The target is a PRC-barrel domain-containing protein from Bacillaceae. Its binding site is a patch of strands and adjoining loops, offering exposed backbone alongside hydrophobic side chains.

Target sequence: MMISELQMKEIISVETGQRLGHLSDLEVDVERGRILALIVSAKGKMMGLFGKEEEIVIPWETIVTIGEDVILVKNVTKPVVYPEQKVE

Starting antibody Fv: VH: EVQLVQSGAEVKKPGASVKVSCKASGYTFTDYNMHWVRQAPGQGLEWIGYIMTFVGYKTYRRKFQGRVTMTADTSTSTVYMELSSLRSEDTAVYYCARTYAYPPENQGLDYWGQGTLVTVSS VL: DVQVTQSPSSLSASVGDRVTITCRSSQSLLSVFGKNLLSWYLHKPGKAPQLLIYEASNRASGVPDRFSGSGSGTDFTLTISSLQPEDFATYYCQQLLSAPSTFGQGTKVEIK

The heavy chain meets target Ile12, Val14, Val70, Leu72 and the stretch from Gly17 to Leu20. The light chain reaches target Glu15, Leu20, Ile56 and the loop around Val76. Binder residues are marked heavy or light, all others belong to the target, and numbering runs sequentially along each chain.

Nothing here is measured in a lab: every structure and outcome is a computed prediction. Each candidate is made from, and compared with, the incumbent, the best design so far.

## Heavy 50 to histidine

Q: Is the heavy Tyr50→His candidate predicted to bind more strongly?

A: No, it is predicted to bind more weakly. In CDR-H2, tyrosine hydrogen-bonds to the backbone of target Val14 and Gly17. Histidine only grazes Val14, probably lacking the reach.

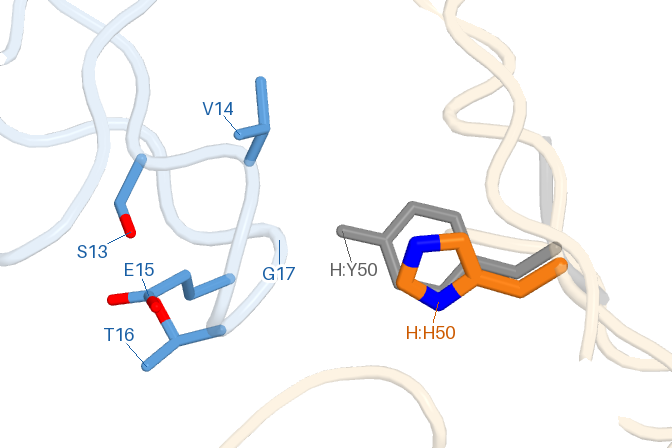
Heavy Tyr50→His beside target Val14 and Gly17, with the old side chain gray, the new one orange and target residues blue. Here and below, any dashes link polar atoms that lie close in one sampled model; the text counts only contacts that most of the models share.

## Heavy 103 and 105

Q: Is the interaction likely to be reinforced by heavy Pro103→Thr with heavy Glu105→Asp?

A: No, it is predicted to be undermined. Both CDR-H3 positions keep their contacts, and threonine adds hydrogen bonds to the backbone of target Arg19. However, heavy Ala101 stops resting against Arg19, and light Val32 loses its bond to Lys78. Proline's rigidity may matter, though neither swap is tested alone.

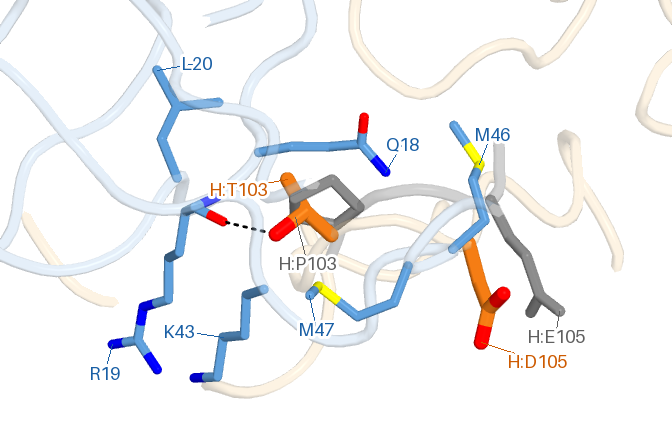
Heavy Pro103→Thr and Glu105→Asp near target Gln18, Arg19 and Leu20.

## Light 99

Q: Is the light Ala99→Val candidate expected to bind less well than the incumbent?

A: No, better binding is expected, and the swap is kept. This CDR-L3 residue still lies against target Glu15 and bonds to it, although the backbone-to-backbone bond goes. Valine may cover Glu15 more fully, but the contacts do not clearly explain the gain.

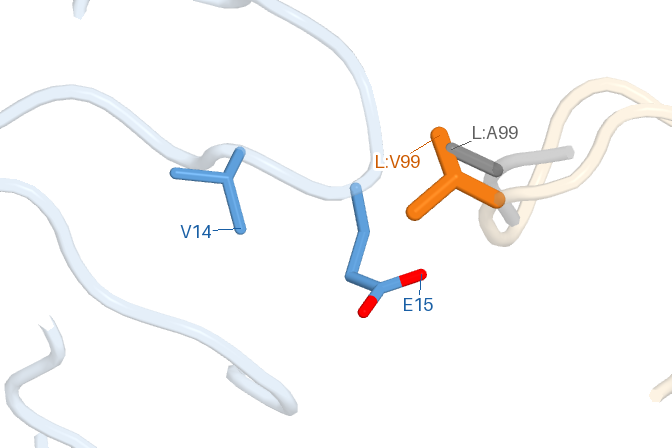
Light Ala99→Val beside target Val14 and Glu15.

## Heavy 101

Q: Should heavy Ala101→Leu be considered a downgrade?

A: Yes, a predicted downgrade. Leucine keeps alanine's backbone bond to target Arg19 and also leans against that residue. Contact is added, which leaves the decline unexplained.

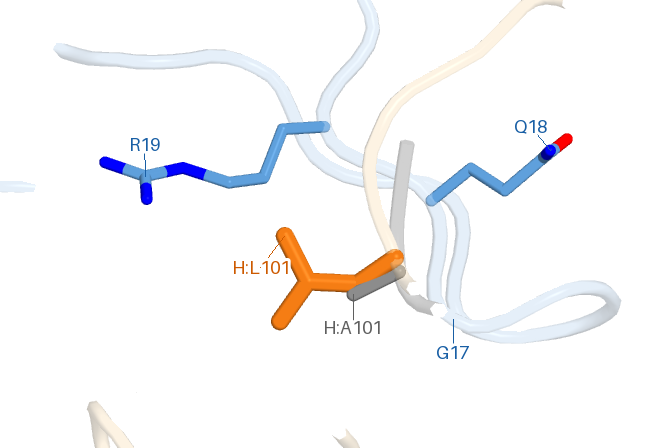
Heavy Ala101→Leu beside target Gly17, Gln18 and Arg19.

## Heavy 50 to alanine

Q: Is heavy Tyr50→Ala predicted to strengthen binding?

A: No, predicted binding is far weaker. Alanine gives up tyrosine's bonds to target Val14 and Gly17 and holds no lasting contact. Together with the histidine result, this suggests the position needs a long aromatic side chain with a polar tip.

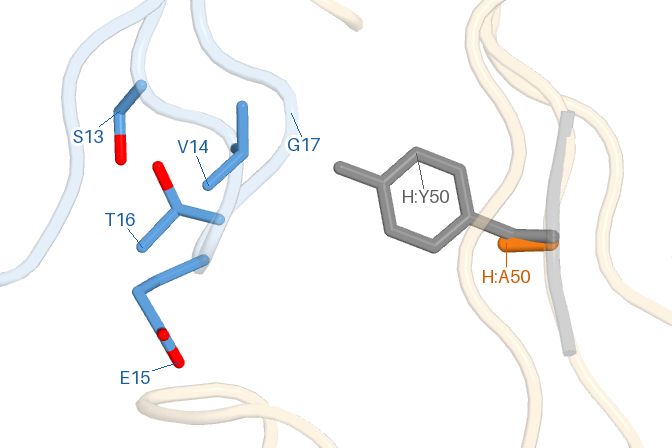
Heavy Tyr50→Ala near target Val14 and Gly17.

## Heavy 101 and 102

Q: Are heavy Ala101→Glu and heavy Tyr102→Met likely to reinforce the interaction?

A: No, they are predicted to undermine it severely. In the incumbent, both positions hydrogen-bond to target Arg19, and the tyrosine lies against it. Glutamate might seem a natural partner for arginine, but this candidate cannot be placed reliably on the target, so its contacts are unknown.

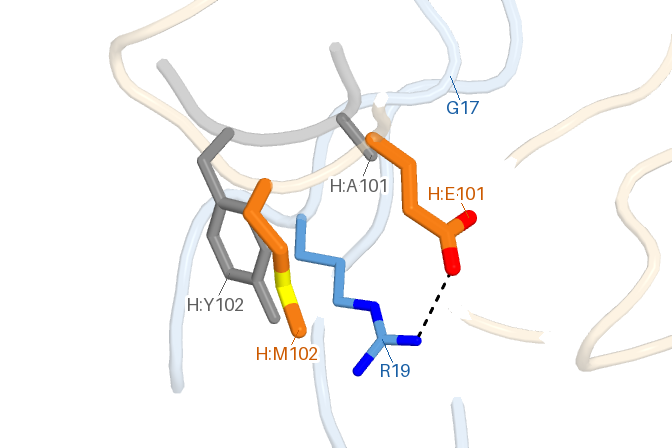
Heavy Ala101→Glu and Tyr102→Met with target Gly17 and Arg19.

## Heavy 54 and 103, light 99

Q: Is weaker binding predicted for heavy Phe54→Gln, heavy Pro103→Gln and light Val99→Lys together?

A: Yes, much weaker binding is predicted. The old side chains nestle against target Glu15 and Gln18 through Leu20, and no dependable arrangement emerges for the new ones. Losing nonpolar surface may be the cause, but no single swap can be blamed.

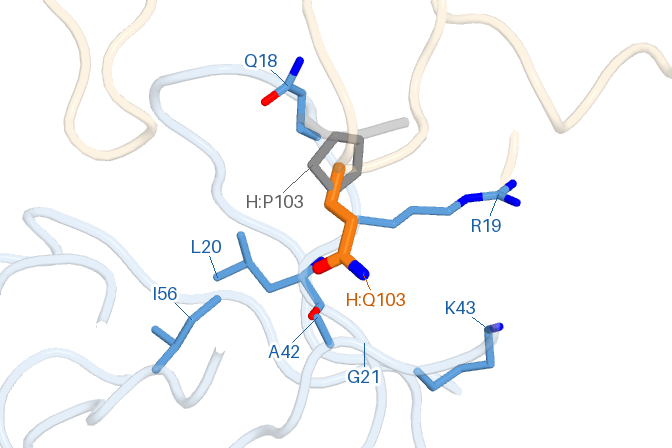
Heavy Pro103→Gln with target Gln18, Arg19 and Leu20.

## Heavy 106

Q: Does heavy Asn106→Tyr count as a downgrade?

A: No, it is computed to be a lateral move, and the incumbent stays. Asparagine only brushes target Gln18, whereas tyrosine covers Thr16 and Gln18 and bonds to the Thr16 backbone. The added contacts bring no evident benefit.

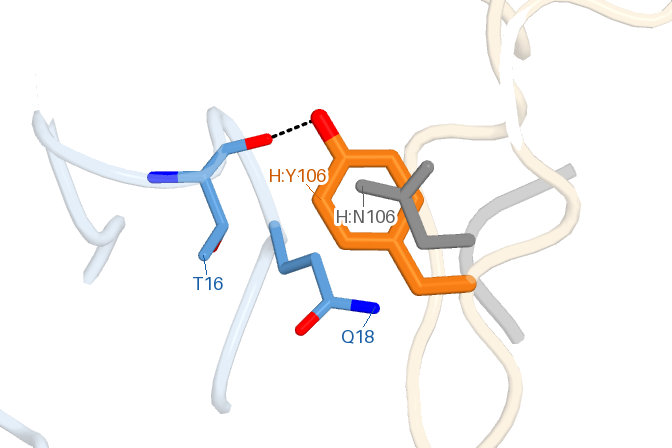
Heavy Asn106→Tyr beside target Thr16 and Gln18.

## Heavy 101 and 104, light 97

Q: Is a candidate with heavy Ala101→Leu, heavy Pro104→Asp and light Leu97→Asn predicted to bind more strongly?

A: Yes, stronger binding is predicted, and it becomes the incumbent. Leucine again rests against target Arg19, heavy 104 loses its faint touch on Gln18, and light 97 still only skims Glu15 and Thr16.

Elsewhere, heavy Met52 reaches Leu72, heavy Gln107 bonds to Gln18 and light Leu37 meets Thr16, while heavy Tyr50 releases Gly17 and heavy Phe54 leaves Arg19. Since leucine alone fares worse, the gain seems to need at least one companion swap, perhaps to resettle the loops.

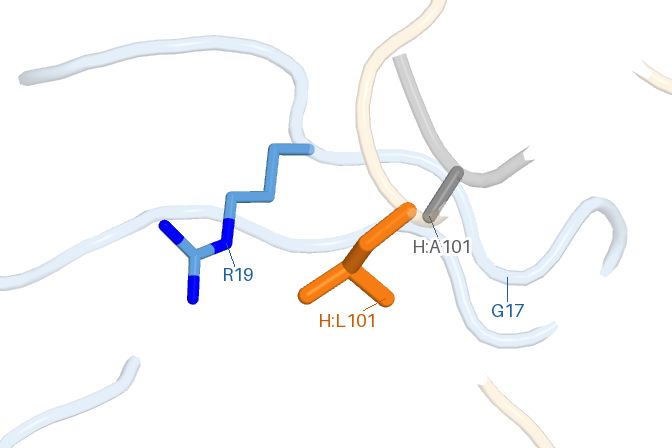
Heavy Ala101→Leu beside target Gly17 and Arg19.

## Heavy 54 and 106

Q: Is the interaction likely to be reinforced by heavy Phe54→Tyr with heavy Asn106→Tyr?

A: Yes, it is predicted to be reinforced, and both swaps carry forward. Heavy 54 keeps target Ile12 and extends to Val70, while heavy 106, previously out of contact, settles against Gln18. The latter swap is neutral on an earlier incumbent, which hints that wider coverage by heavy Tyr54 helps, without isolating it.

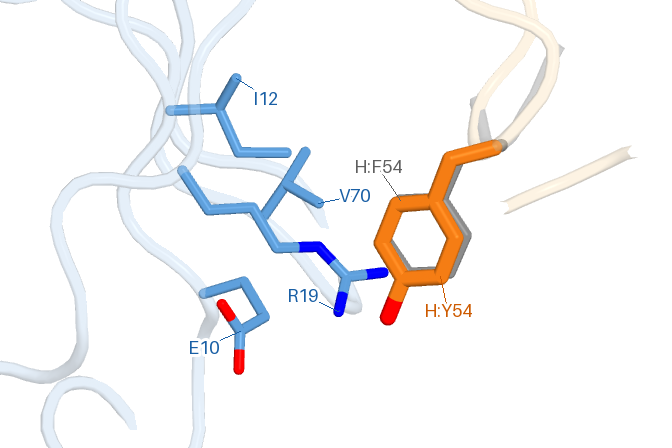
Heavy Phe54→Tyr near target Ile12, Arg19 and Val70.

## Light 31

Q: Would one expect light Ser31→Asp to bind less well?

A: No, comparable binding is expected, and serine stays. This CDR-L1 position goes from no stable contact to a glancing one with target Gln18, probably too peripheral to matter.

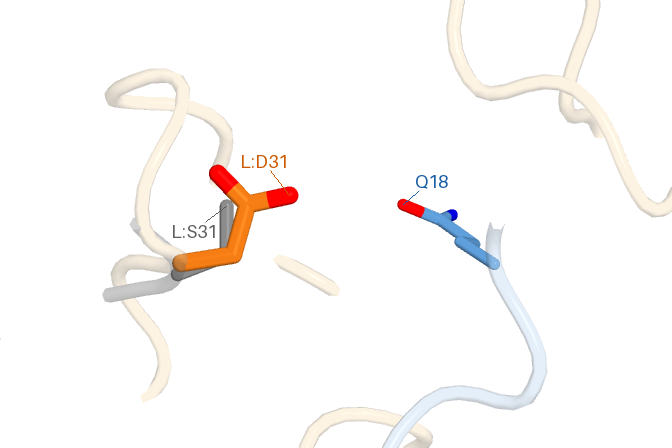
Light Ser31→Asp near target Gln18.

## Heavy 101 and light 97

Q: Should the reversions heavy Leu101→Ala and light Asn97→Leu be considered a downgrade?

A: Yes, a modelled downgrade. Their own contacts are unchanged, but heavy Met52 loses target Leu72, heavy Tyr54 loses Val70 and light Leu37 loses Thr16, even as contacts with Val14 and Gly17 return. The pair may therefore act indirectly, by positioning other residues.

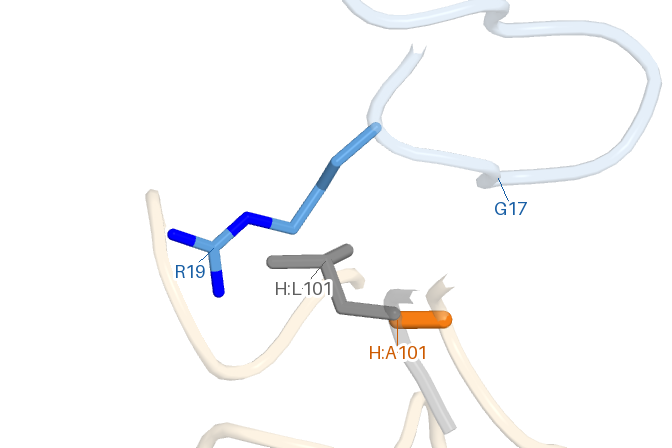
Heavy Leu101→Ala beside target Gly17 and Arg19.

## Heavy 100

Q: Is the heavy Tyr100→Asp candidate predicted to bind more strongly?

A: No, the prediction is comparable, and tyrosine remains. Either side chain merely grazes target Gly17, which may be why so large a chemical change is tolerated.

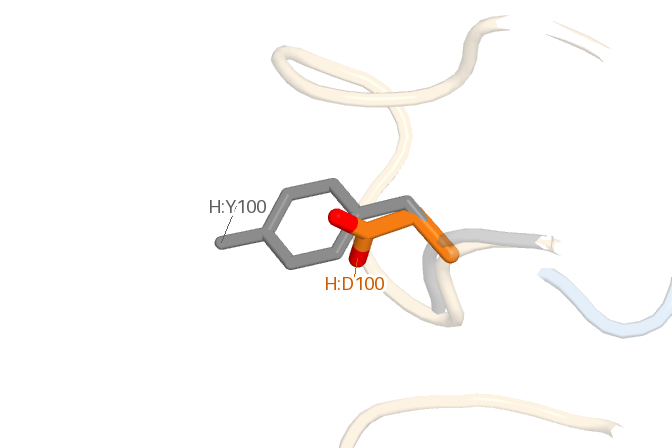
Heavy Tyr100→Asp, with no target residue close enough to draw.

## Heavy 33 and 106

Q: Are heavy Asn33→Thr and heavy Tyr106→His likely to reinforce the interaction?

A: No, they are expected to undermine it greatly. In CDR-H1, asparagine bonds to the backbone of target Gly17, which the shorter threonine hardly reaches. Histidine keeps the Gln18 contact and adds a bond to the Thr16 backbone. Suspicion thus falls on heavy 33, though it is not tested alone.

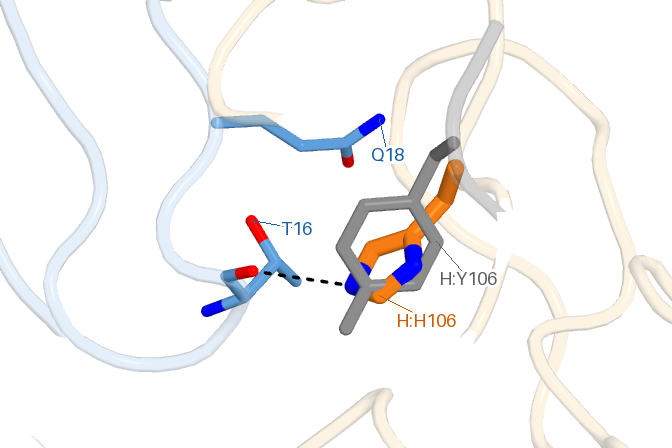
Heavy Tyr106→His beside target Thr16 and Gln18.

## Light 97

Q: Is weaker binding expected from light Asn97→Gln?

A: No, similar binding is expected, and the incumbent stands. Both amides sit at the fringe of target Glu15 and Thr16, where a little extra length seems immaterial.

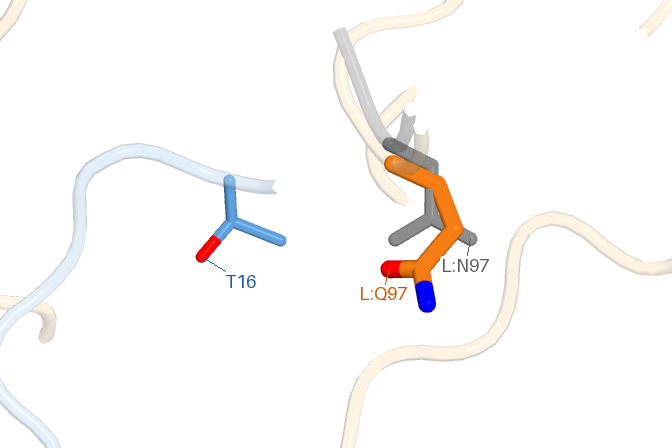
Light Asn97→Gln near target Thr16.

## Heavy 101 and 106, light 99

Q: Do heavy Leu101→Ala, heavy Tyr106→Val and light Val99→Ala amount to a downgrade?

A: Yes, a predicted downgrade. The alanines keep their bonds to target Arg19 and Glu15 and even add contact, but valine loses tyrosine's hold on Gln18. Contacts with Val70, Leu72 and Pro79 also go. The smaller side chains may jointly loosen the fit.

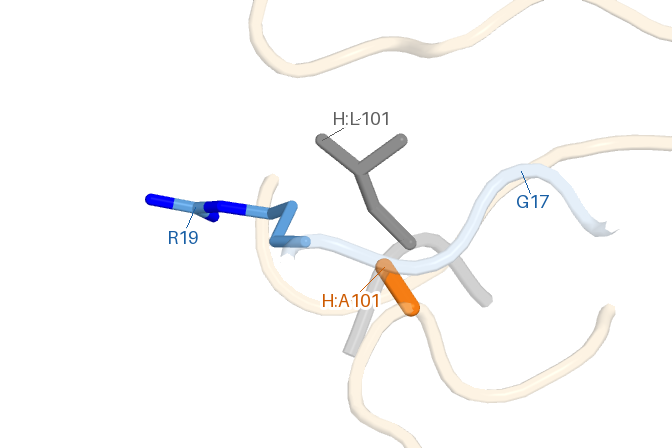
Heavy Leu101→Ala with target Gly17 and Arg19.

## Heavy 58

Q: Is heavy Lys58→Ile predicted to strengthen binding?

A: No, predicted binding is about the same, and lysine stays. Neither residue engages the target steadily from this CDR-H2 position, so the charge seems dispensable.

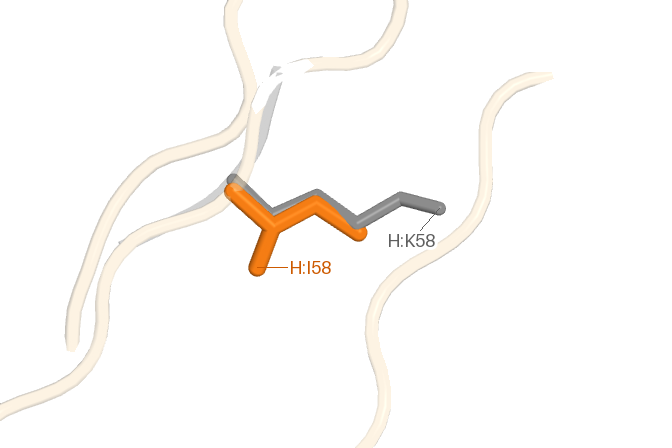
Heavy Lys58→Ile, with no target residue near enough to show.

## What the predictions favor

The best design is the candidate that introduces heavy Tyr54 and Tyr106 together. It also carries heavy Leu101 and Asp104 and light Asn97 and Val99. Its interface is confidently modelled, and it is predicted to bind far better than the start.

Final sequence: VH: EVQLVQSGAEVKKPGASVKVSCKASGYTFTDYNMHWVRQAPGQGLEWIGYIMTYVGYKTYRRKFQGRVTMTADTSTSTVYMELSSLRSEDTAVYYCARTYLYPDEYQGLDYWGQGTLVTVSS VL: DVQVTQSPSSLSASVGDRVTITCRSSQSLLSVFGKNLLSWYLHKPGKAPQLLIYEASNRASGVPDRFSGSGSGTDFTLTISSLQPEDFATYYCQQLNSVPSTFGQGTKVEIK

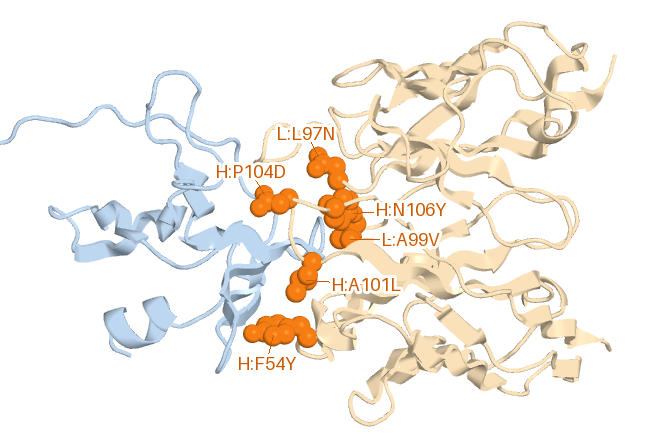
The final complex, with the target pale blue, the binder pale orange and side chains that differ from the start as orange spheres.

The predictions favor a binder that hydrogen-bonds to the target's exposed backbone: heavy Tyr50 to Val14, heavy Asn33 to Gly17, and the main chain of heavy 101 to Arg19. Around these bonds, they favor aromatic and nonpolar cover. Heavy Met52, Tyr54, Val55 and Tyr57 span target Ile12, Val14, Val70 and Leu72, while heavy Tyr102 and Tyr106 lie against target Arg19 and Gln18. Light Phe33 covers Leu20 and Ile56, and at light 99, valine is preferred to alanine beside Glu15. Heavy Leu101 is favored only in combination, here with heavy Asp104 and an amide at light 97.

Heavy 58, heavy 100 and light 31 tolerate the swaps tried. The predictions argue against shortening heavy Tyr50 and, on the less direct evidence of combined swaps, against replacing heavy Asn33, Tyr102 or Pro103, or making several nonpolar contact residues polar at once.